Designing a nanobody against a Holliday junction resolvase

The target is a Holliday junction resolvase, an enzyme that cuts four-way DNA junctions.

Target sequence: MKLIIQGELPDLNKIINVSKRHYMEYRNLKKEYTDLVTWLAKGKGKFSKIDLDITWYCKNKRKDKDNIAVGIKFILDGLVEAKVIKNDGWKEVNNFKHIFKVDKDNPRIEVEITEVTE

Starting nanobody: QVQLQESGGGLVQPGGSLRLSCAASGFTLSGYSMSWVRQAPEKGLEWVSTIFWYLEARYYKDSVKGRFTVSRDNAKNTLYLQMNSLKPEDAAQYYCARIPSGISPFEGVKFDLRGQGTQVTVSS

Folding the sequences together gives this model.
């Protein structure tokens, strides 16, 4: 199963800045991006336990990788809401991997989801 | 005082192109996710395209992917829809719509502000 999220997800700095202005602004931002991932994942499968391979195609190298990787929060929340997995705990999420590349002309996030049968 | 005004509709032959504009007044367009929706005769509103406020991610209904492009010009406070390779099925009244914070712009056609629309007609 593969998802492609166009553009970027909110990074840690954006989340902190929005949260400092108003808690409701963060809540709204989280809902918007969770709903985006939910919509992209809807009807794409149902799994008990998964691995995630996430490739971040960044516009440039200006943001730190760990700040970018915080965006996995929206991916996992969206997968739960779309019922691809029941929850995002240890039972349902085995491992995840982050790979970072640059694609100035087509920034995006590619999420490869593999069922774990151990 | 808060308004959206669509323009650029008209009559075009199949395979033709149109560029719709949506001028915003009374608020800053770039602070909101914005959608294009359309309504054909005897049908409800149909979602066409969305541009997200934060990262400008662009999403399209499957039937218009590759033919339509949503964009905005923040200096002019204006949203655009470039429509290429138009088909008879695209004929409709087109509206731009502002998506309130915390509301999903996908399916359900939810918004807090819409213009009066601009008519797109496709006929040979």
């Amino acid at each position: 199963m593969k998802l492609i999220i166009q553009g970027e997800l909110p990074d840690l700095n954006k989340i902190i800045n929005v949260s400092k202005r108003h808690y409701m602004e963060y809540r709204n931002l989280k809902k918007e991006y969770t709903d985006l991932v939910t919509w992209l994942a809807k009807g794409k499968g149902k799994f008990s336990k998964i691995d995630l391979d996430i490739t971040w195609y960044c516009k440039n190298k200006r943001k730190d990788k760990d700040n970018i990787a915080v965006g996995i929060k929206f991916i996992l929340d969206g997968l739960v809401e779309a019922k691809v997995i029941k929850n995002d705990g240890w039972k349902e999420v085995n491992n995840f991997k982050h790979i970072f590349k640059v694609d100035k002309d087509n920034p995006r996030i590619e999420v490869e989801i593999t069922e774990v049968t151990e | 005082q808060v308004q959206l005004q669509e323009s650029g509709g008209g009559l075009v032959q199949p395979g033709g192109s149109l560029r719709l504009s949506c001028a915003a007044s009374g608020f800053t367009l770039s602070g909101y996710s914005m959608s294009w929706v359309r309504q054909a005769p005897e049908k409800g509103l149909e979602w066409v395209s969305t541009i997200f406020w934060y990262l400008e991610a662009r999403y399209y209904k499957d039937s218009v992917k590759g033919r339509f492009t949503v964009s905005r010009d923040n200096a002019k406070n204006t949203l655009y829809l470039q429509m290429n390779s138009l088909k008879p099925e695209d004929a409709a009244q087109y509206y731009c719509a502002r998506i309130p914070s915390g509301i999903s712009p996908f399916e359900g056609v939810k918004f807090d502000l819409r213009g009066q629309g601009t008519q797109v007609t496709v006929s040979s």

Numbering is sequential along each chain, not by an antibody scheme. All structures and binding outcomes here are computed predictions, not measurements.

The starting design sits against a target helix. In CDR2, Phe52 and Trp53 cover target Leu29, Glu32, Tyr33 and Leu36, Tyr54 and Leu55 reach toward target residues 8 to 14, and Tyr59 hydrogen bonds to the backbone of target Gln6. CDR3 lies along the same helix, and framework Trp47 meets target Trp39. Each variant is made from, and compared with, the best design so far, called the parent sequence.

1. The mutations are tyrosine 59 to aspartate and phenylalanine 106 to isoleucine. Both rings rest on target Leu36 and Trp39. Under these mutations, predicted affinity goes down. No reliable pose emerges, but this hydrophobic patch probably suits aromatic rings better than a carboxylate and a smaller side chain.

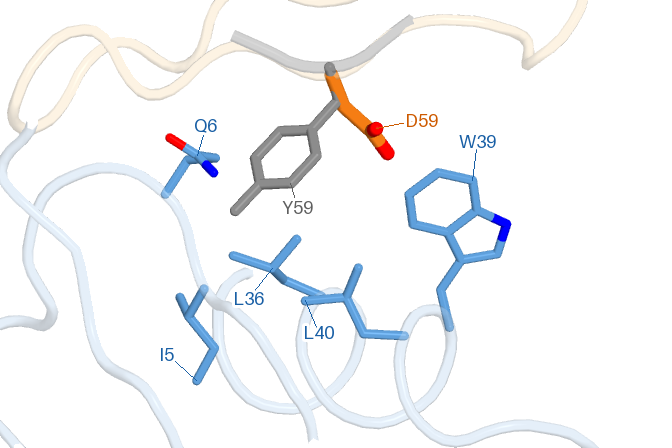
Tyrosine 59 to aspartate, overlaid on the parent pose, with the old side chain gray, the new one orange and target residues, including Gln6, Leu36 and Trp39, blue. Dashes in these pictures mark polar contacts in a single prediction; the text goes by what most predictions agree on, which may be fewer bonds.

2. This variant changes phenylalanine 52 to tryptophan and glycine 102 to tryptophan. The phenylalanine contacts target Glu32, Tyr33 and Leu36, while the glycine grazes target Asn28, Lys31 and Glu32. Following these mutations, the nanobody is expected to bind less tightly. Its placement is uncertain, though the indoles may crowd the helix.

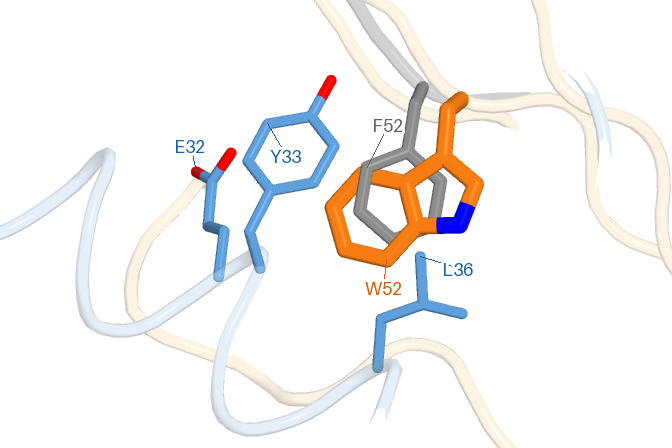
Phenylalanine 52 to tryptophan, beside target Glu32, Tyr33 and Leu36.

3. Next come tyrosine 54 to valine, leucine 55 to tyrosine and serine 104 to aspartate. On the target, the original tyrosine touches Pro10, Lys14 and Tyr33, the leucine Glu8 and Leu9, and the serine Asp35. Modelled binding deteriorates versus the parent sequence. With no dependable pose, repulsion between the new aspartate and target Asp35 is only a possibility.

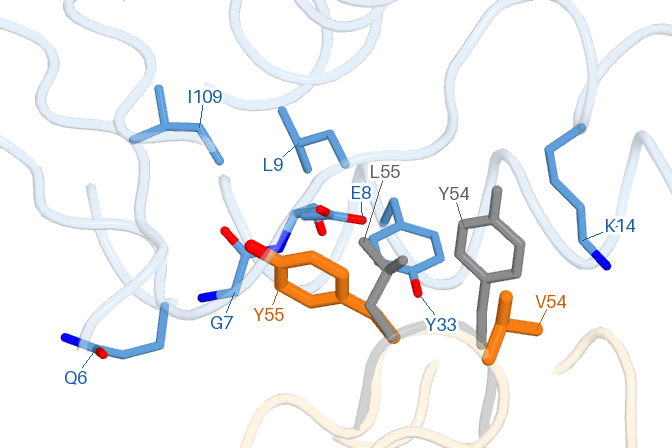
Leucine 55 to tyrosine and tyrosine 54 to valine, overlaid on the parent pose near target Glu8, Leu9, Lys14 and Tyr33.

4. Tyrosine 54 to histidine, serine 104 to isoleucine and phenylalanine 106 to tyrosine alter residues that touch target Tyr33, Asp35 and Trp39, respectively. Under these mutations, computed affinity falls. The pose is unresolved, but making both rings more polar may weaken their packing.

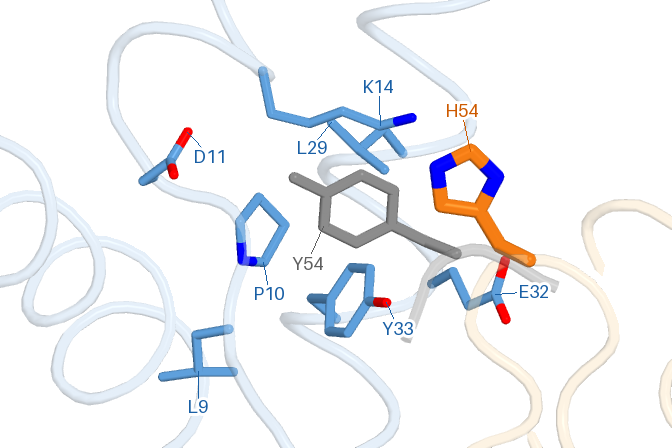
Tyrosine 54 to histidine, near target Pro10, Lys14 and Tyr33.

5. Serine 101 to tyrosine and glycine 102 to glutamine enlarge two CDR3 residues beside target Asn28. Following this change, the nanobody is predicted to bind less tightly. There is no trustworthy structure to explain why.

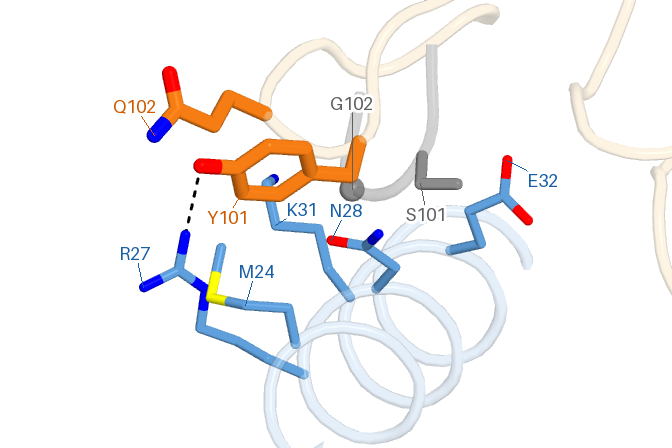
Serine 101 to tyrosine and glycine 102 to glutamine, near target Asn28, Lys31 and Glu32.

6. Phenylalanine 52 to leucine replaces the ring on target Glu32, Tyr33 and Leu36, and serine 101 to proline replaces a neighbor of target Asn28. Predicted binding holds about steady, and the parent sequence is retained. The new contacts are uncertain, but leucine may preserve enough hydrophobic surface here.

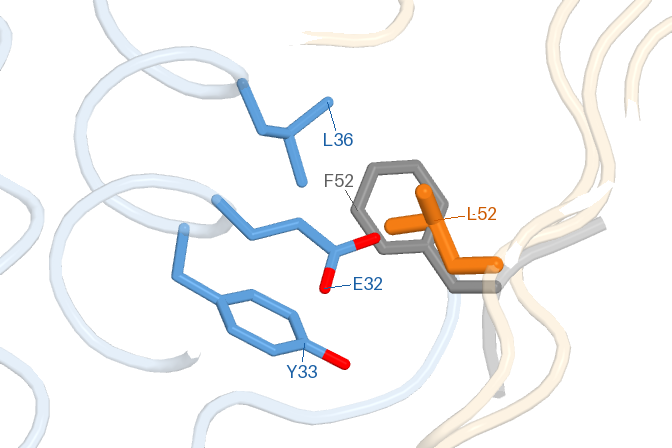
Phenylalanine 52 to leucine, beside target Glu32, Tyr33 and Leu36.

7. This variant combines tyrosine 59 to asparagine with glycine 102 to threonine. The tyrosine spans target Gln6, Leu36, Trp39 and Leu40, whereas the glycine only brushes the helix. Under these mutations, predicted affinity drops. No clear pose results, but asparagine is plausibly too short to bridge the target's strand and helix.

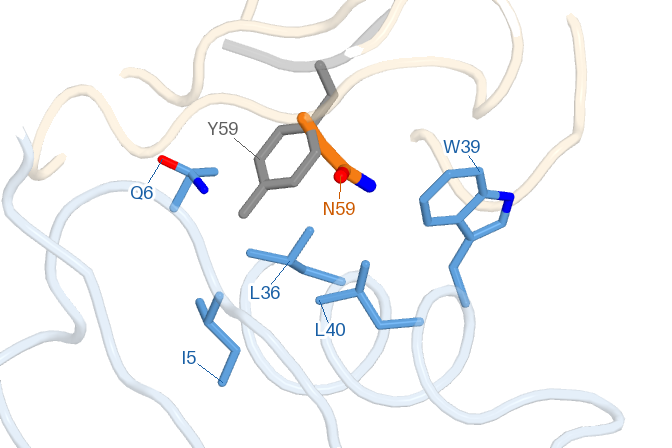
Tyrosine 59 to asparagine, near target Gln6, Leu36, Trp39 and Leu40.

8. The mutations are serine 33 to valine, tryptophan 53 to leucine and glycine 102 to arginine. The serine and glycine hardly reach the target, while the tryptophan contacts target Leu29 and hydrogen bonds to target Glu32. Following these mutations, the nanobody is expected to bind more tightly, and this becomes the parent sequence. In a shifted pose, binder Leu53 rests on target Glu32, and binder Arg102 forms a salt bridge with target Asp35, although close to the like charge of target Lys31. Either the bridge or the reseating could help, as no mutation is tested alone.

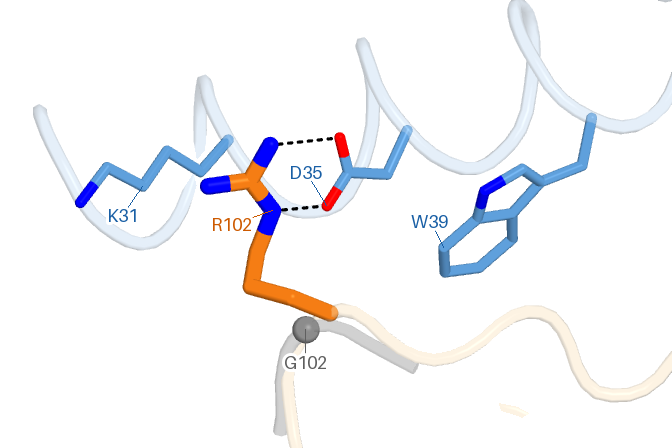
Glycine 102 to arginine, with the earlier binder overlaid on the new pose, near target Lys31, Asp35 and Trp39.

9. Here the changes are tyrosine 54 to arginine, leucine 55 to phenylalanine and proline 105 to tyrosine. On the target, the original tyrosine meets Leu29, Glu32 and Tyr33, the leucine Glu8 through Pro10 and Tyr33, and the proline Trp39. Computed binding deteriorates sharply. No pose is convincing, but added charge and bulk may disrupt a close fit.

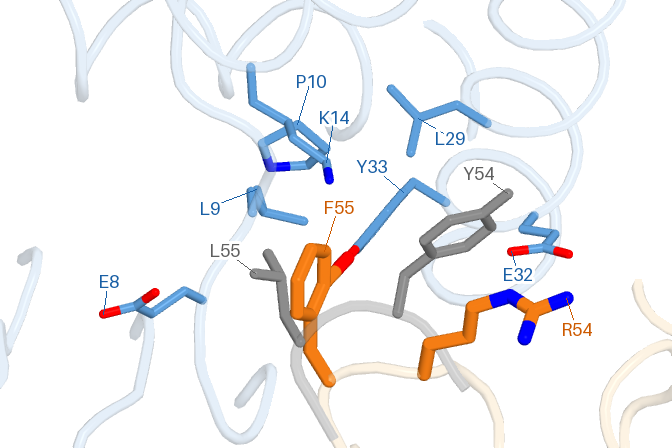
Leucine 55 to phenylalanine and tyrosine 54 to arginine, near target Pro10, Leu29, Glu32 and Tyr33.

10. Leucine 55 to isoleucine alters the residue on target Glu8 through Pro10 and Tyr33, and arginine 102 to glycine removes the salt bridge to target Asp35. Under these mutations, predicted affinity rises greatly, and both are carried forward. Binder Ile55 now lies on target Glu32, Tyr33 and Leu36, and binder residues 53, 54 and 55 each hydrogen bond to target Glu32 through their backbone. This cradle around the glutamate probably outweighs the lost bridge, though removing a positive charge near target Lys31 may also contribute.

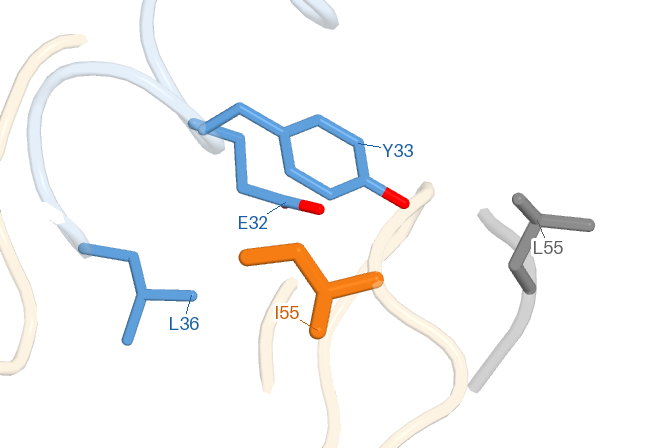
Leucine 55 to isoleucine, with the earlier binder overlaid on the new pose, beside target Glu32, Tyr33 and Leu36.

11. Alanine 57 to proline and tyrosine 59 to isoleucine change two residues lying against target Gln6. Following these mutations, the nanobody is predicted to bind less tightly. It moves, and neither new residue keeps a stable contact. Losing the hold on the target strand likely costs more than new hydrogen bonds to target Glu25 and Trp39 return.

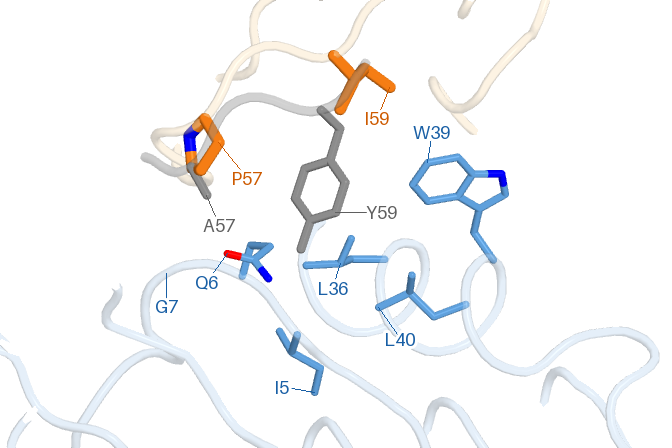
Tyrosine 59 to isoleucine and alanine 57 to proline, near target Gln6, Leu36 and Trp39.

12. This variant carries tyrosine 54 to leucine, isoleucine 55 to lysine and glycine 102 to tryptophan. The tyrosine and isoleucine enclose target Glu32, and the glycine skims target Lys31. Modelled binding deteriorates greatly versus the parent sequence. The pose is undetermined, but lysine may be poorly suited to the hydrophobic surface of target Tyr33 and Leu36.

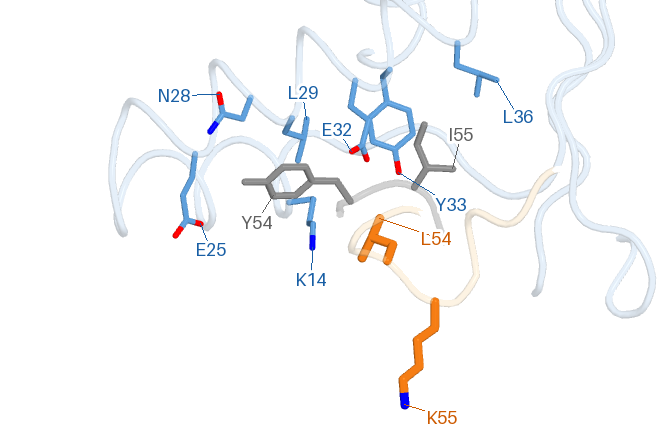
Tyrosine 54 to leucine and isoleucine 55 to lysine, overlaid on the parent pose near target Leu29, Glu32, Tyr33 and Leu36.

13. The binder mutations are leucine 29 to valine and serine 104 to asparagine. The leucine has no lasting target contact, and the serine touches target Asp35. Under these mutations, computed affinity goes up, and both enter the parent sequence. Binder Asn104 lies against target Trp39, while binder Val29 still makes no stable contact. The amide resting on the indole is the likelier cause, though it is not tested alone.

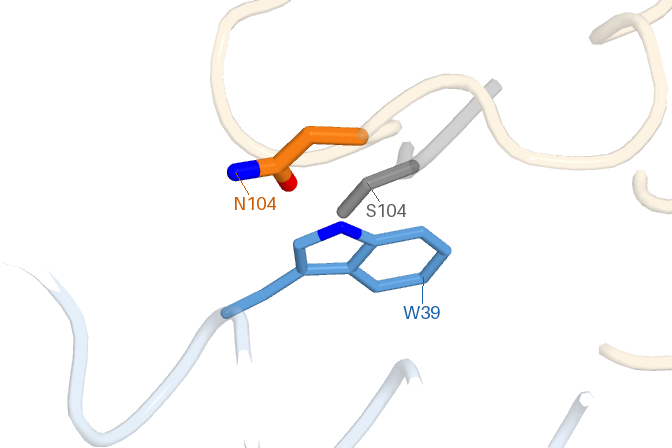
Serine 104 to asparagine, with the earlier binder overlaid on the new pose, beside target Trp39.

14. Tyrosine 54 to tryptophan replaces the ring on target Glu25, Asn28, Leu29 and Glu32, and tyrosine 59 to glutamine replaces the ring on target Gln6 and Leu36. Following these mutations, the nanobody is expected to bind much less tightly. Most of those contacts survive, but the tryptophan misses target Glu25, binder Ile55 loses its hydrogen bond to target Glu32, and binder Ala57 leaves target Gln6. CDR2 may therefore sit less well.

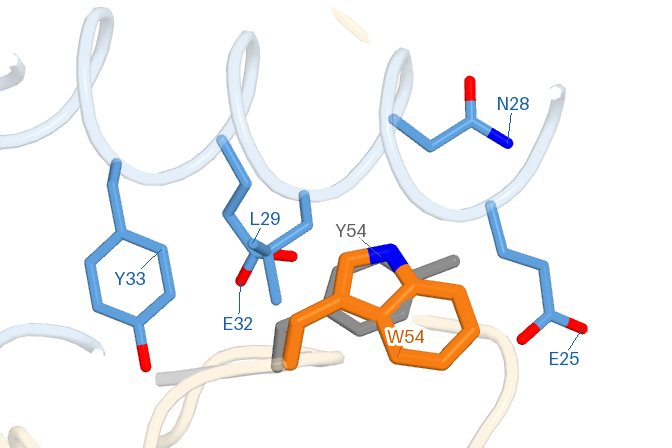
Tyrosine 54 to tryptophan, near target Glu25, Asn28, Leu29 and Glu32.

15. In CDR1, threonine 28 to proline changes a residue with no persistent contact, and valine 33 to serine changes one that grazes target Glu32. Predicted binding deteriorates steeply. The serine gains a hydrogen bond to that glutamate, but binder Asn104 and Pro105 come off target Trp39. Valine may support the neighboring loops, or proline may distort CDR1.

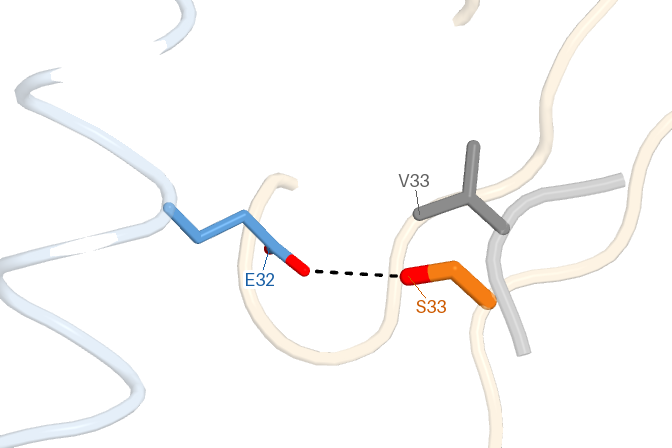
Valine 33 to serine, beside target Glu32.

16. Leucine 53 to asparagine accompanies alanine 57 to serine. The leucine's backbone bonds to target Glu32, and the alanine touches target Gln6. Under these mutations, modelled affinity goes far down. The backbone bond persists and the serine adds a hydrogen bond to the backbone of target Gln6, so the contacts do not explain the loss.

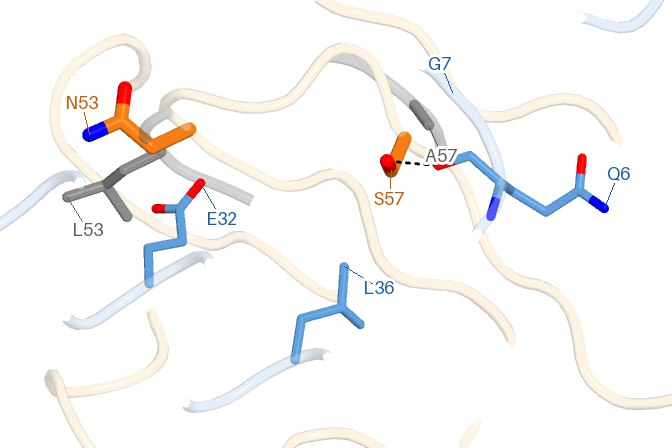
Alanine 57 to serine and leucine 53 to asparagine, near target Gln6 and Glu32.

17. Phenylalanine 52 to leucine and leucine 53 to arginine both alter residues that contact target Glu32. Following these mutations, the nanobody is predicted to bind far less tightly. The arginine forms a salt bridge with that glutamate, but the binder shifts and its Ile55 loses target Glu32 and Leu36. Since leucine 52 is tolerated in variant 6, the arginine may be responsible, although the parent sequence differs there.

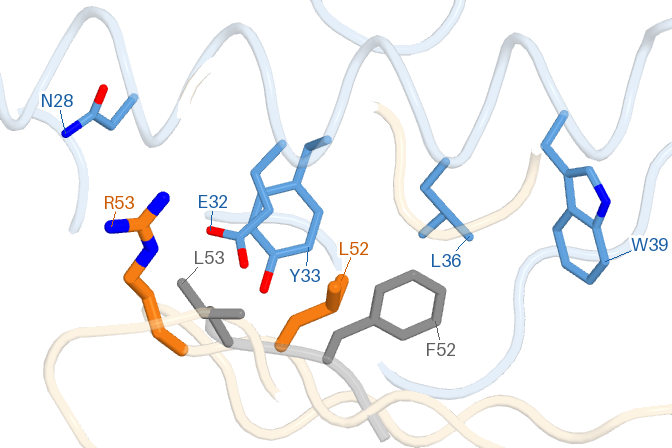
Phenylalanine 52 to leucine and leucine 53 to arginine, near target Asn28, Glu32, Tyr33 and Leu36.

The best design is variant 13, predicted to bind far better than the start. It carries leucine 29 to valine, serine 33 to valine, tryptophan 53 to leucine, leucine 55 to isoleucine and serine 104 to asparagine.

Final sequence: QVQLQESGGGLVQPGGSLRLSCAASGFTVSGYVMSWVRQAPEKGLEWVSTIFLYIEARYYKDSVKGRFTVSRDNAKNTLYLQMNSLKPEDAAQYYCARIPSGINPFEGVKFDLRGQGTQVTVSS

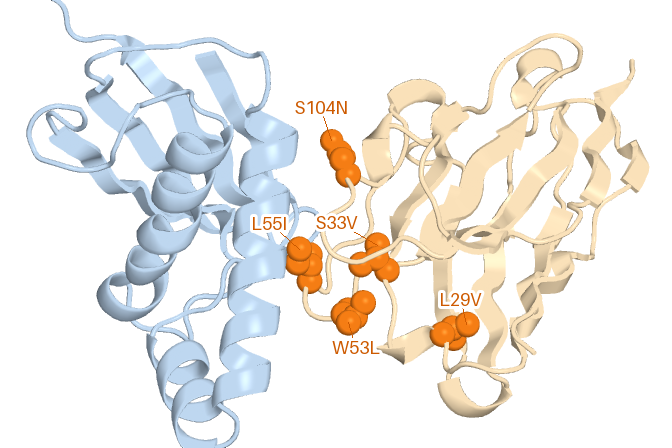
The final complex, with the target pale blue, the binder pale orange and side chains that differ from the start as orange spheres.

Against this target, the predictions favor a CDR2 whose backbone at positions 53 to 55 cradles target Glu32, with binder Phe52 alongside. The preferred side chains are leucine at 53, tyrosine at 54 along the helix, and isoleucine at 55 on target Tyr33 and Leu36. A small Ala57 and an aromatic Tyr59 on the binder hold the target strand at Gln6, while binder Asn104, Pro105 and Phe106 cover target Trp39 with uncharged side chains. Valine at binder position 33 and glycine at 102 complete the favored combination.

Because mutations always come in groups, each individual preference is an inference. The predictions disfavor variants that replace binder Tyr54 or Tyr59, or put positive charge at 53 to 55. They also caution against adding a hydrogen bond or salt bridge at the expense of existing packing and backbone bonds.